Interviewer: The target is plasmid stabilization system protein ParE from Duganella: MTKPYSINVTHRAAAQIQRLAAWWQLNRPAASDAVSIELERAFALLAISPNLGTFARNAKLAGVRRIHLAKIHHHLYYRVRADAVDVLALWHTSRGNAPPV

The starting nanobody is: DVQLVESGGGLVQPGGSLRLSCAASGFTVNDRHMGWFRQAPGKEREFIGAILRGTDIAFYAVSVKGRFTISRDNSKNTLYLQMNSLRPEDTAVYYCAANDPDRNSLDEKDYWGQGTLVTVSS

Computed backbone of the complex, before any changes:
């Protein structure tokens, strides 16, 4: 029926993802692929249902949403465009501040 | 300057496996979002999957999820597509693709290889 949304990943988000993935490989070797599994699932969901995340109240940009990646204890911050999703940040759930997006 | 060269295509029976390689020059494969695409005769080019710059994390089209795997080997500056459980409908020319350094898209690409033909037939 409708085309899936394109997924864009900013340089900042990609760097945050790499740092977390490297940390998991080193510190959680029994679950070393957890970051990749959670993100693959998240990207697939966002491509089809981009509006499922809640609005991030304290983000700087208008219209920023987030979803909870419970297994890796992070929120994924993103924004929906006409036919694309911009992945903006990956941010630990225990941090008191929002990412600078 | 930028060059992508696919290899590994060929004739394979249904249910078989094949690994495609994409040798890159003029840039480091880890520094770009990269992807695989395919085009069957008379059809538009189809996105297969992409891998995020600086990571081993990939995103796949529904049609190939669970059967195909994208990886890269930074020491060989090479991107791979492992194709398992091949079907006749996977018959296509397969293209490796990369972004410009400042492009964020996982599925729109700036540089393309020449393609390698995969034929799945009994």
């Amino acid at each position: 029926m409708t085309k899936p949304y394109s997924i864009n990943v900013t340089h900042r988000a990609a760097a945050q993802i790499q740092r977390l993935a490297a940390w998991w490989q080193l510190n959680r070797p029994a679950a070393s692929d957890a970051v990749s599994i959670e993100l693959e699932r998240a990207f697939a969901l966002l491509a089809i249902s981009p509006n499922l995340g809640t609005f991030a109240r304290n983000a700087k940009l208008a219209g920023v949403r987030r979803i909870h990646l419970a297994k890796i204890h992070h929120h994924l911050y993103y924004r929906v465009r006409a036919d694309a999703v911009d992945v903006l940040a990956l941010w630990h759930t225990s941090r008191g501040n929002a990412p600078p997006v | 300057d930028v060059q992508l060269v696919e290899s590994g295509g060929g004739l394979v029976q249904p249910g078989g496996s094949l690994r495609l390689s994409c040798a890159a020059s003029g840039f480091t494969v880890n520094d770009r979002h990269m992807g695989w695409f395919r085009q069957a005769p008379g059809k538009e080019r189809e996105f297969i999957g992409a891998i995020l710059r600086g990571t081993d994390i990939a995103f796949y089209a529904v049609s190939v999820k669970g059967r195909f795997t994208i990886s890269r080997d930074n020491s060989k500056n090479t991107l791979y597509l492992q194709m398992n459980s091949l079907r006749p409908e996977d018959t296509a020319v397969y293209y490796c693709a990369a972004n410009d350094p400042d492009r964020n898209s996982l599925d729109e690409k700036d540089y393309w290889g020449q393609g390698t033909l995969v034929t799945v037939s009994s």

Designer: Every structure and outcome here is computed, and none has been tested by experiment.

Interviewer: With each chain numbered sequentially, the first nanobody mutant is I57Y/N104W. I57 in CDR2 rests against target S36, while N104 in CDR3 lies along target N8, V9 and T10, pairing backbones with V9. How does it fare?

Designer: It scores far below the start and has no reliable pose. One or both aromatic rings may be too bulky, but their effects can't be separated.

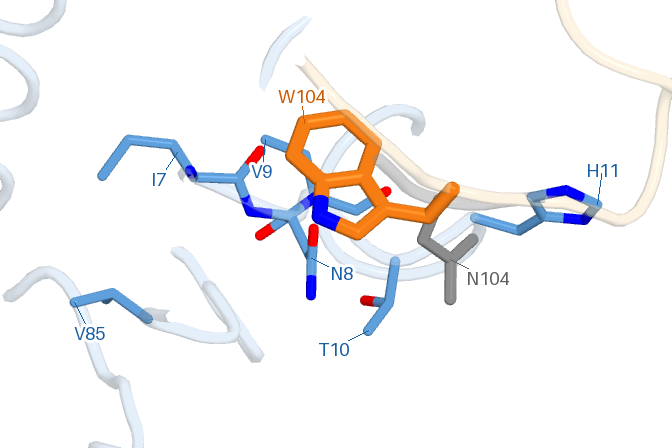
N104W is laid onto the earlier pose near target N8, V9 and T10, with the old side chain gray, the new one orange and the target blue. Each close-up shows one of several predicted models, with close polar atoms joined by dashes; the description keeps to bonds found in a majority of the models.

Interviewer: What about N104T alone, beside that same stretch of target?

Designer: It scores about level, so the start remains the current lead. Threonine loses target N8 but keeps V9, T10 and the backbone hydrogen bond, which suggests the asparagine amide is dispensable.

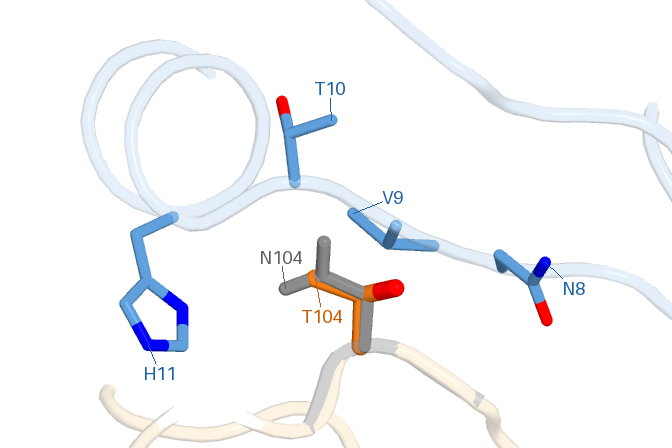
N104T is shown with target N8, V9, T10 and H11.

Interviewer: In D56T/S105T, D56 in CDR2 has no lasting target contact, and S105 in CDR3 only grazes target I7 and N8. What happens?

Designer: The calculation disfavors the pair and settles on no trustworthy pose. Such sparse contacts don't explain the loss.

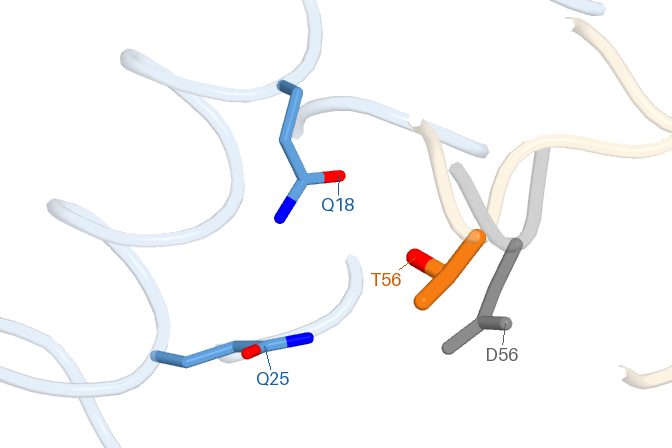
D56T is shown with target Q18 and Q25.

Interviewer: And D107Q? This CDR3 aspartate touches and hydrogen-bonds to S6 on a target strand.

Designer: That is a better predicted binder and becomes the current lead. Glutamine still touches target S6 and now hydrogen-bonds to the backbone of I7. Its extra length and an amide able to donate hydrogen bonds probably suit the strand's edge.

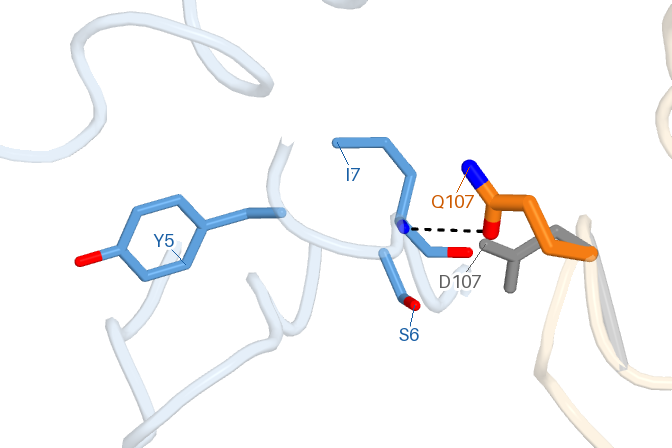
D107Q is shown with target Y5, S6 and I7.

Interviewer: Next is I57M/S105R. Binder I57 now meets V35, S36 and L39 on a target helix, while S105 brushes target I7 and N8.

Designer: It scores below the current lead. Methionine adds target I17, but arginine hardly engages, and binder N104 loses target N8. Neither replacement can take the blame from this pair alone.

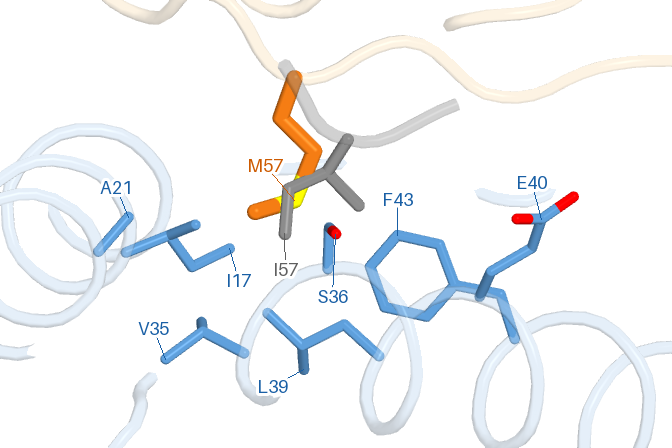
I57M is shown with target I17, V35, S36 and L39.

Interviewer: What does S105I do, where the serine just reaches target I7 and N8?

Designer: It is predicted to be very harmful, and no dependable pose emerges. Both neighbors in CDR3 pair with the target backbone, so a larger, branched side chain between them may disturb that alignment.

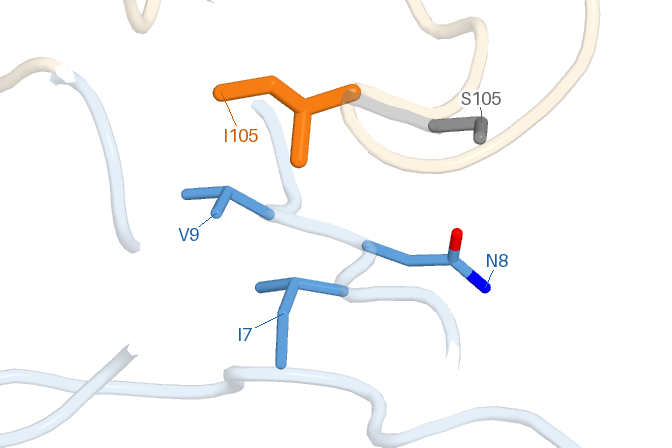
S105I is laid onto the earlier pose beside target I7, N8 and V9.

Interviewer: Consider A58R/D100A. A58 in CDR2 skims target E40, and D100 in CDR3 has no regular partner on the target.

Designer: The calculation favors it, and both replacements join the current lead. R58 hydrogen-bonds to target E40 through its own backbone, while A100 stays unengaged. Added positive charge near that glutamate could help, as could a change within CDR3, but neither is isolated.

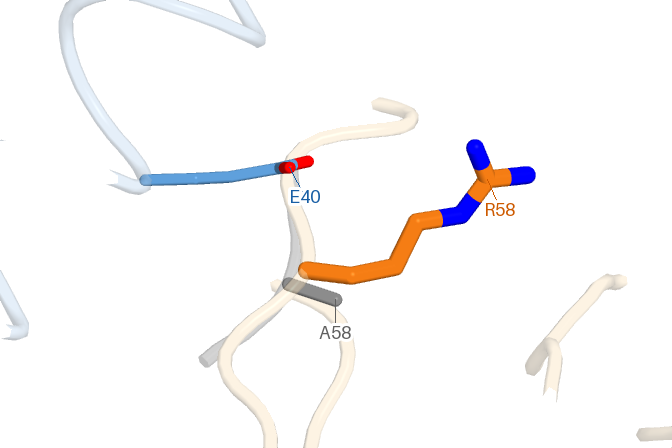
A58R is shown with target E40.

Interviewer: How about D31S, at a CDR1 position with no consistent target contact?

Designer: It is predicted to be harmless but brings no gain, so it isn't kept. Serine finds no partner either, which probably explains the indifference.

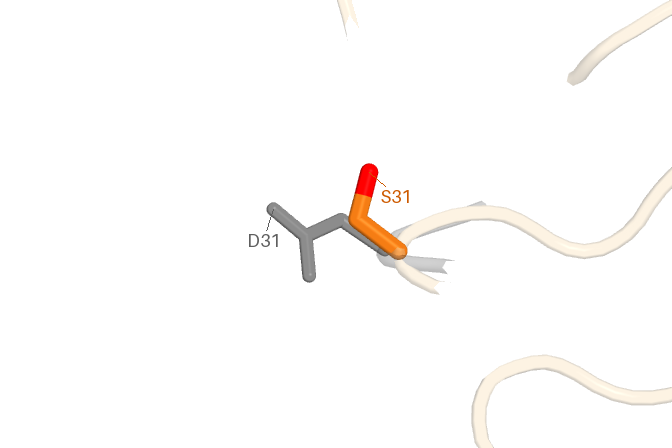
D31S is shown with no target residue near enough to draw.

Interviewer: R103Y/Q107N changes CDR3. R103 has no stable hold on the target, while Q107 meets target S6 and bonds to the I7 backbone. The result?

Designer: A much poorer predicted binder, with an uncertain pose. Asparagine may be too short to reach the strand, or tyrosine may reshape the loop.

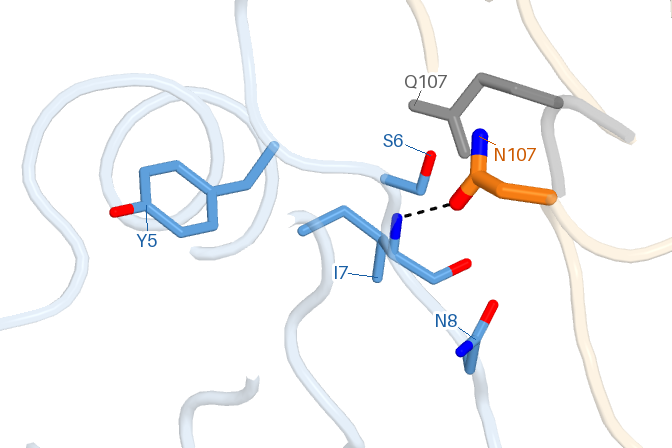
Q107N is shown with target Y5, S6, I7 and N8.

Interviewer: F59, in CDR2, lies against F43, A44 and A47 of a target helix. What comes of F59D?

Designer: It falls far below the current lead. Aspartate holds no lasting contact, and the nanobody shifts position. A small charged group is likely a poor substitute for a ring on this nonpolar patch.

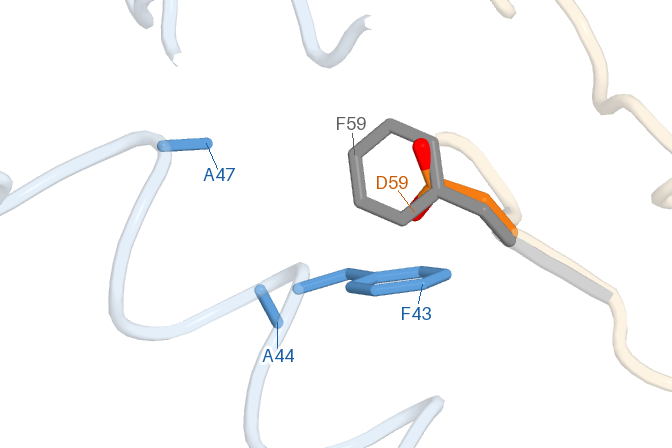
F59D is shown with target F43, A44 and A47.

Interviewer: And F59L/L106Y? F59 covers that patch, while L106 in CDR3 touches target I7 and V9 and pairs backbones with I7.

Designer: The calculation strongly disfavors it and can't place the nanobody reliably. Leucine may cover too little of the helix, tyrosine may crowd the strand, or both.

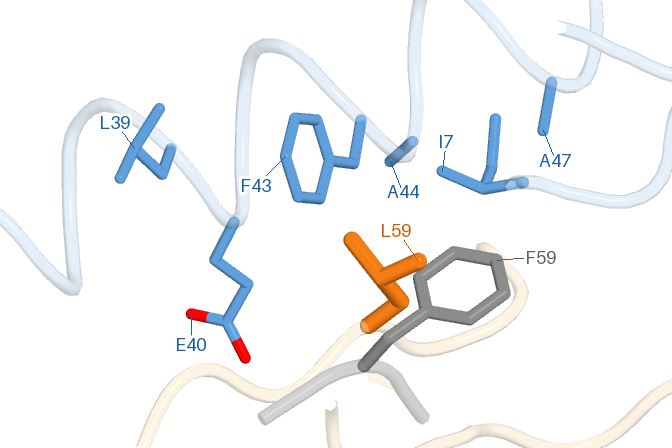
F59L is shown with target I7, F43, A44 and A47.

Interviewer: In the current lead, I57 sits among target I17, S36, L39 and F43. How does I57N do?

Designer: It is a far poorer predicted binder, without a credible pose. Asparagine is similar in size, but burying its polar amide in this mostly hydrophobic space is probably costly.

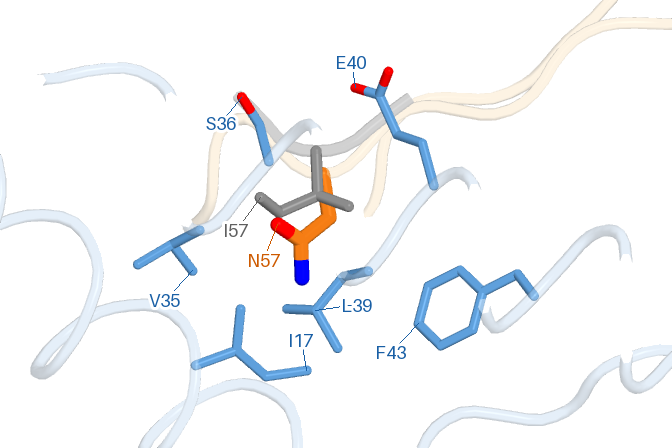
I57N is laid onto the earlier pose among target I17, S36, L39 and F43.

Interviewer: I57T/N104T changes that same isoleucine, plus the asparagine alongside target N8, V9 and T10. Where does it land?

Designer: About even with the current lead, which stays. T57 hydrogen-bonds to target S36 and keeps L39 and F43. T104 retains target V9, T10 and the backbone pairing, and binder R58 gains a salt bridge to target E40. Threonine branches like isoleucine, so it may preserve enough of the fit for the new polar contacts to make up the rest.

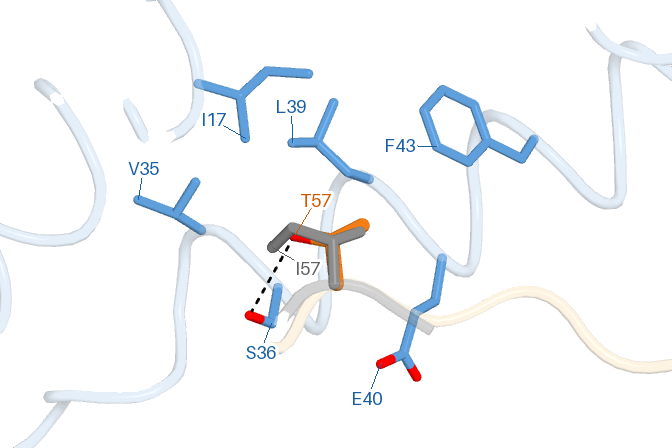
I57T is shown with target I17, S36, L39 and F43.

Interviewer: What about S105R by itself, starting from that light contact with target I7 and N8?

Designer: It scores below the current lead. Arginine reaches target S6, hydrogen-bonds to N8 and forms a salt bridge with D83, so the contacts don't explain the drop. Confining a long, flexible side chain here may cost more than it returns.

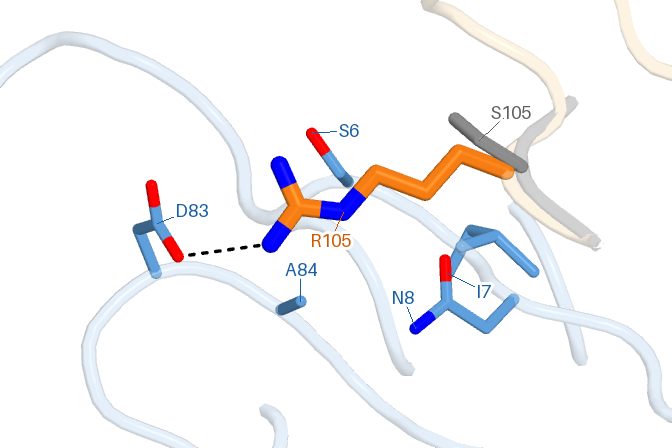
S105R is shown with target S6, N8 and D83.

Interviewer: L52, in CDR2, leans on target V9 and F43. What does L52I change?

Designer: It is predicted to be helpful and enters the current lead. Isoleucine touches the same residues, so the cause isn't evident from contacts. Branching nearer the backbone might give a closer fit or steady the binder locally.

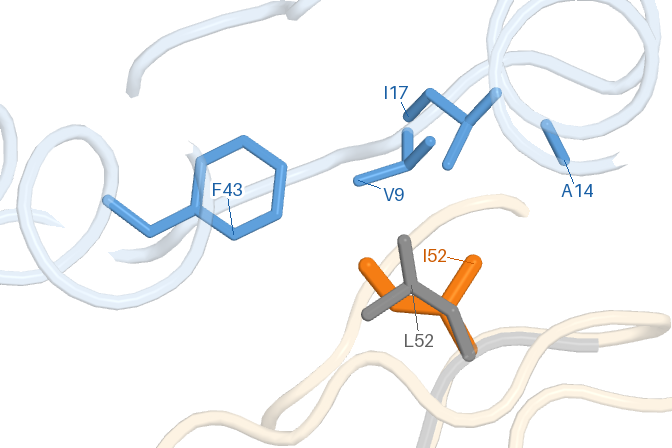
L52I is shown with target V9, A14, I17 and F43.

Interviewer: Now I57W, where isoleucine still nestles among target I17, S36, L39 and F43?

Designer: That is heavily disfavored by the calculation. Tryptophan bonds to the backbone of target S36 and trades I17 for E40. Binder K65 gains a salt bridge to target E40, and binder L106 reaches target F43. However, binder I52, R53 and T55 lose target F43, A14 and I17, respectively. The large ring seems to pry the rest of CDR2 away.

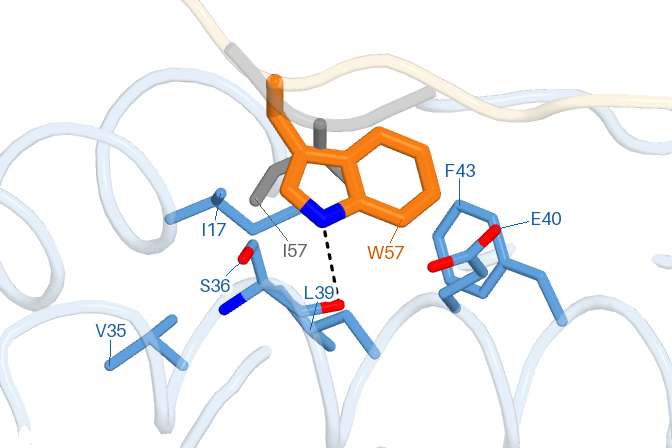
I57W is shown with target I17, S36, L39, E40 and F43.

Interviewer: How does D31S fare in this background, with D31 still lacking a target partner?

Designer: It scores essentially the same as the current lead and is left out. Serine again stays uninvolved, so this position appears peripheral.

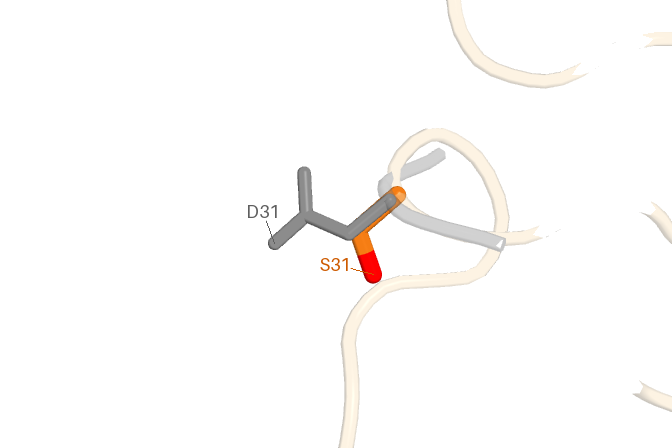
D31S is shown without any target residue in drawing range.

Interviewer: And S105I, now that the serine hydrogen-bonds to target N8?

Designer: It scores far below the current lead, with no convincing pose. Isoleucine has no hydroxyl for that bond. It also fares badly in the earlier background lacking the bond, so bulk or shape is the likelier common cause.

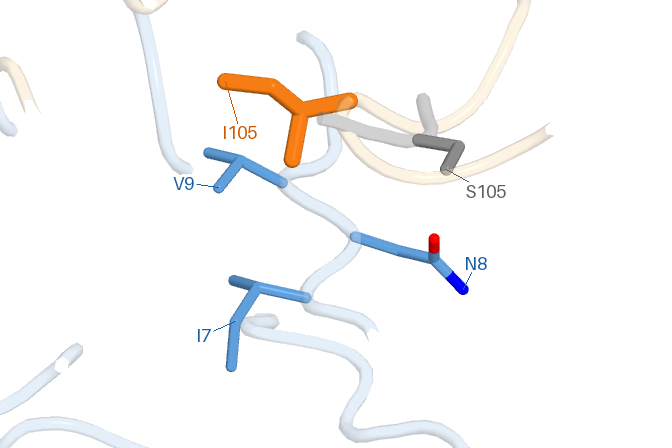
S105I is overlaid on the earlier pose next to target I7, N8 and V9.

Interviewer: Which design ranks highest overall?

Designer: The one carrying L52I/A58R/D100A/D107Q, which scores far above the start and has a confidently predicted interface. Its sequence is: DVQLVESGGGLVQPGGSLRLSCAASGFTVNDRHMGWFRQAPGKEREFIGAIIRGTDIRFYAVSVKGRFTISRDNSKNTLYLQMNSLRPEDTAVYYCAANAPDRNSLQEKDYWGQGTLVTVSS

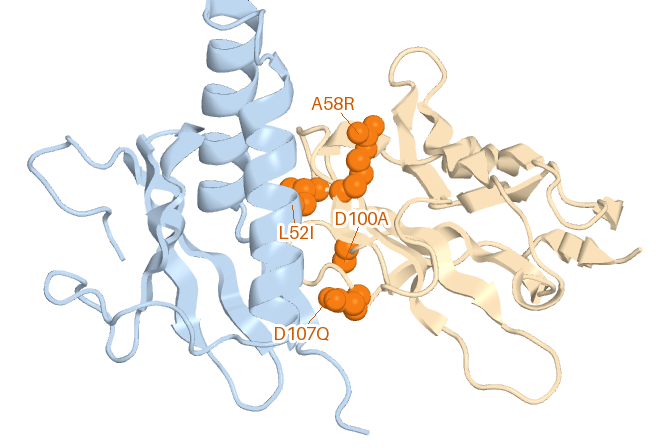
The whole final complex shows the target in pale blue and the binder in pale orange, with side chains that differ from the start as orange spheres.

Interviewer: So what does this target want from a binder?

Designer: The predictions favor a CDR3 running along the target's strand, with binder N104 and L106 pairing backbones with target V9 and I7. They accept asparagine or threonine at binder position 104, and prefer a small serine at 105 and glutamine over aspartate at 107.

Against the target's helices, they favor a closely fitted, largely hydrophobic CDR2: isoleucine at 52, a compact branched residue at 57, and phenylalanine at 59 over target F43 and A47. Binder R58 and A100 are favored as a pair. Binder H33 bonds to target V9, and binder R53 and P101 to target H11, though no mutant probes those positions.

In the binder, the predictions argue against aspartate at 59, asparagine or tryptophan at 57, and isoleucine or arginine at 105. Larger side chains at 57 and 105 can add attractive contacts and still give a poorer predicted binder.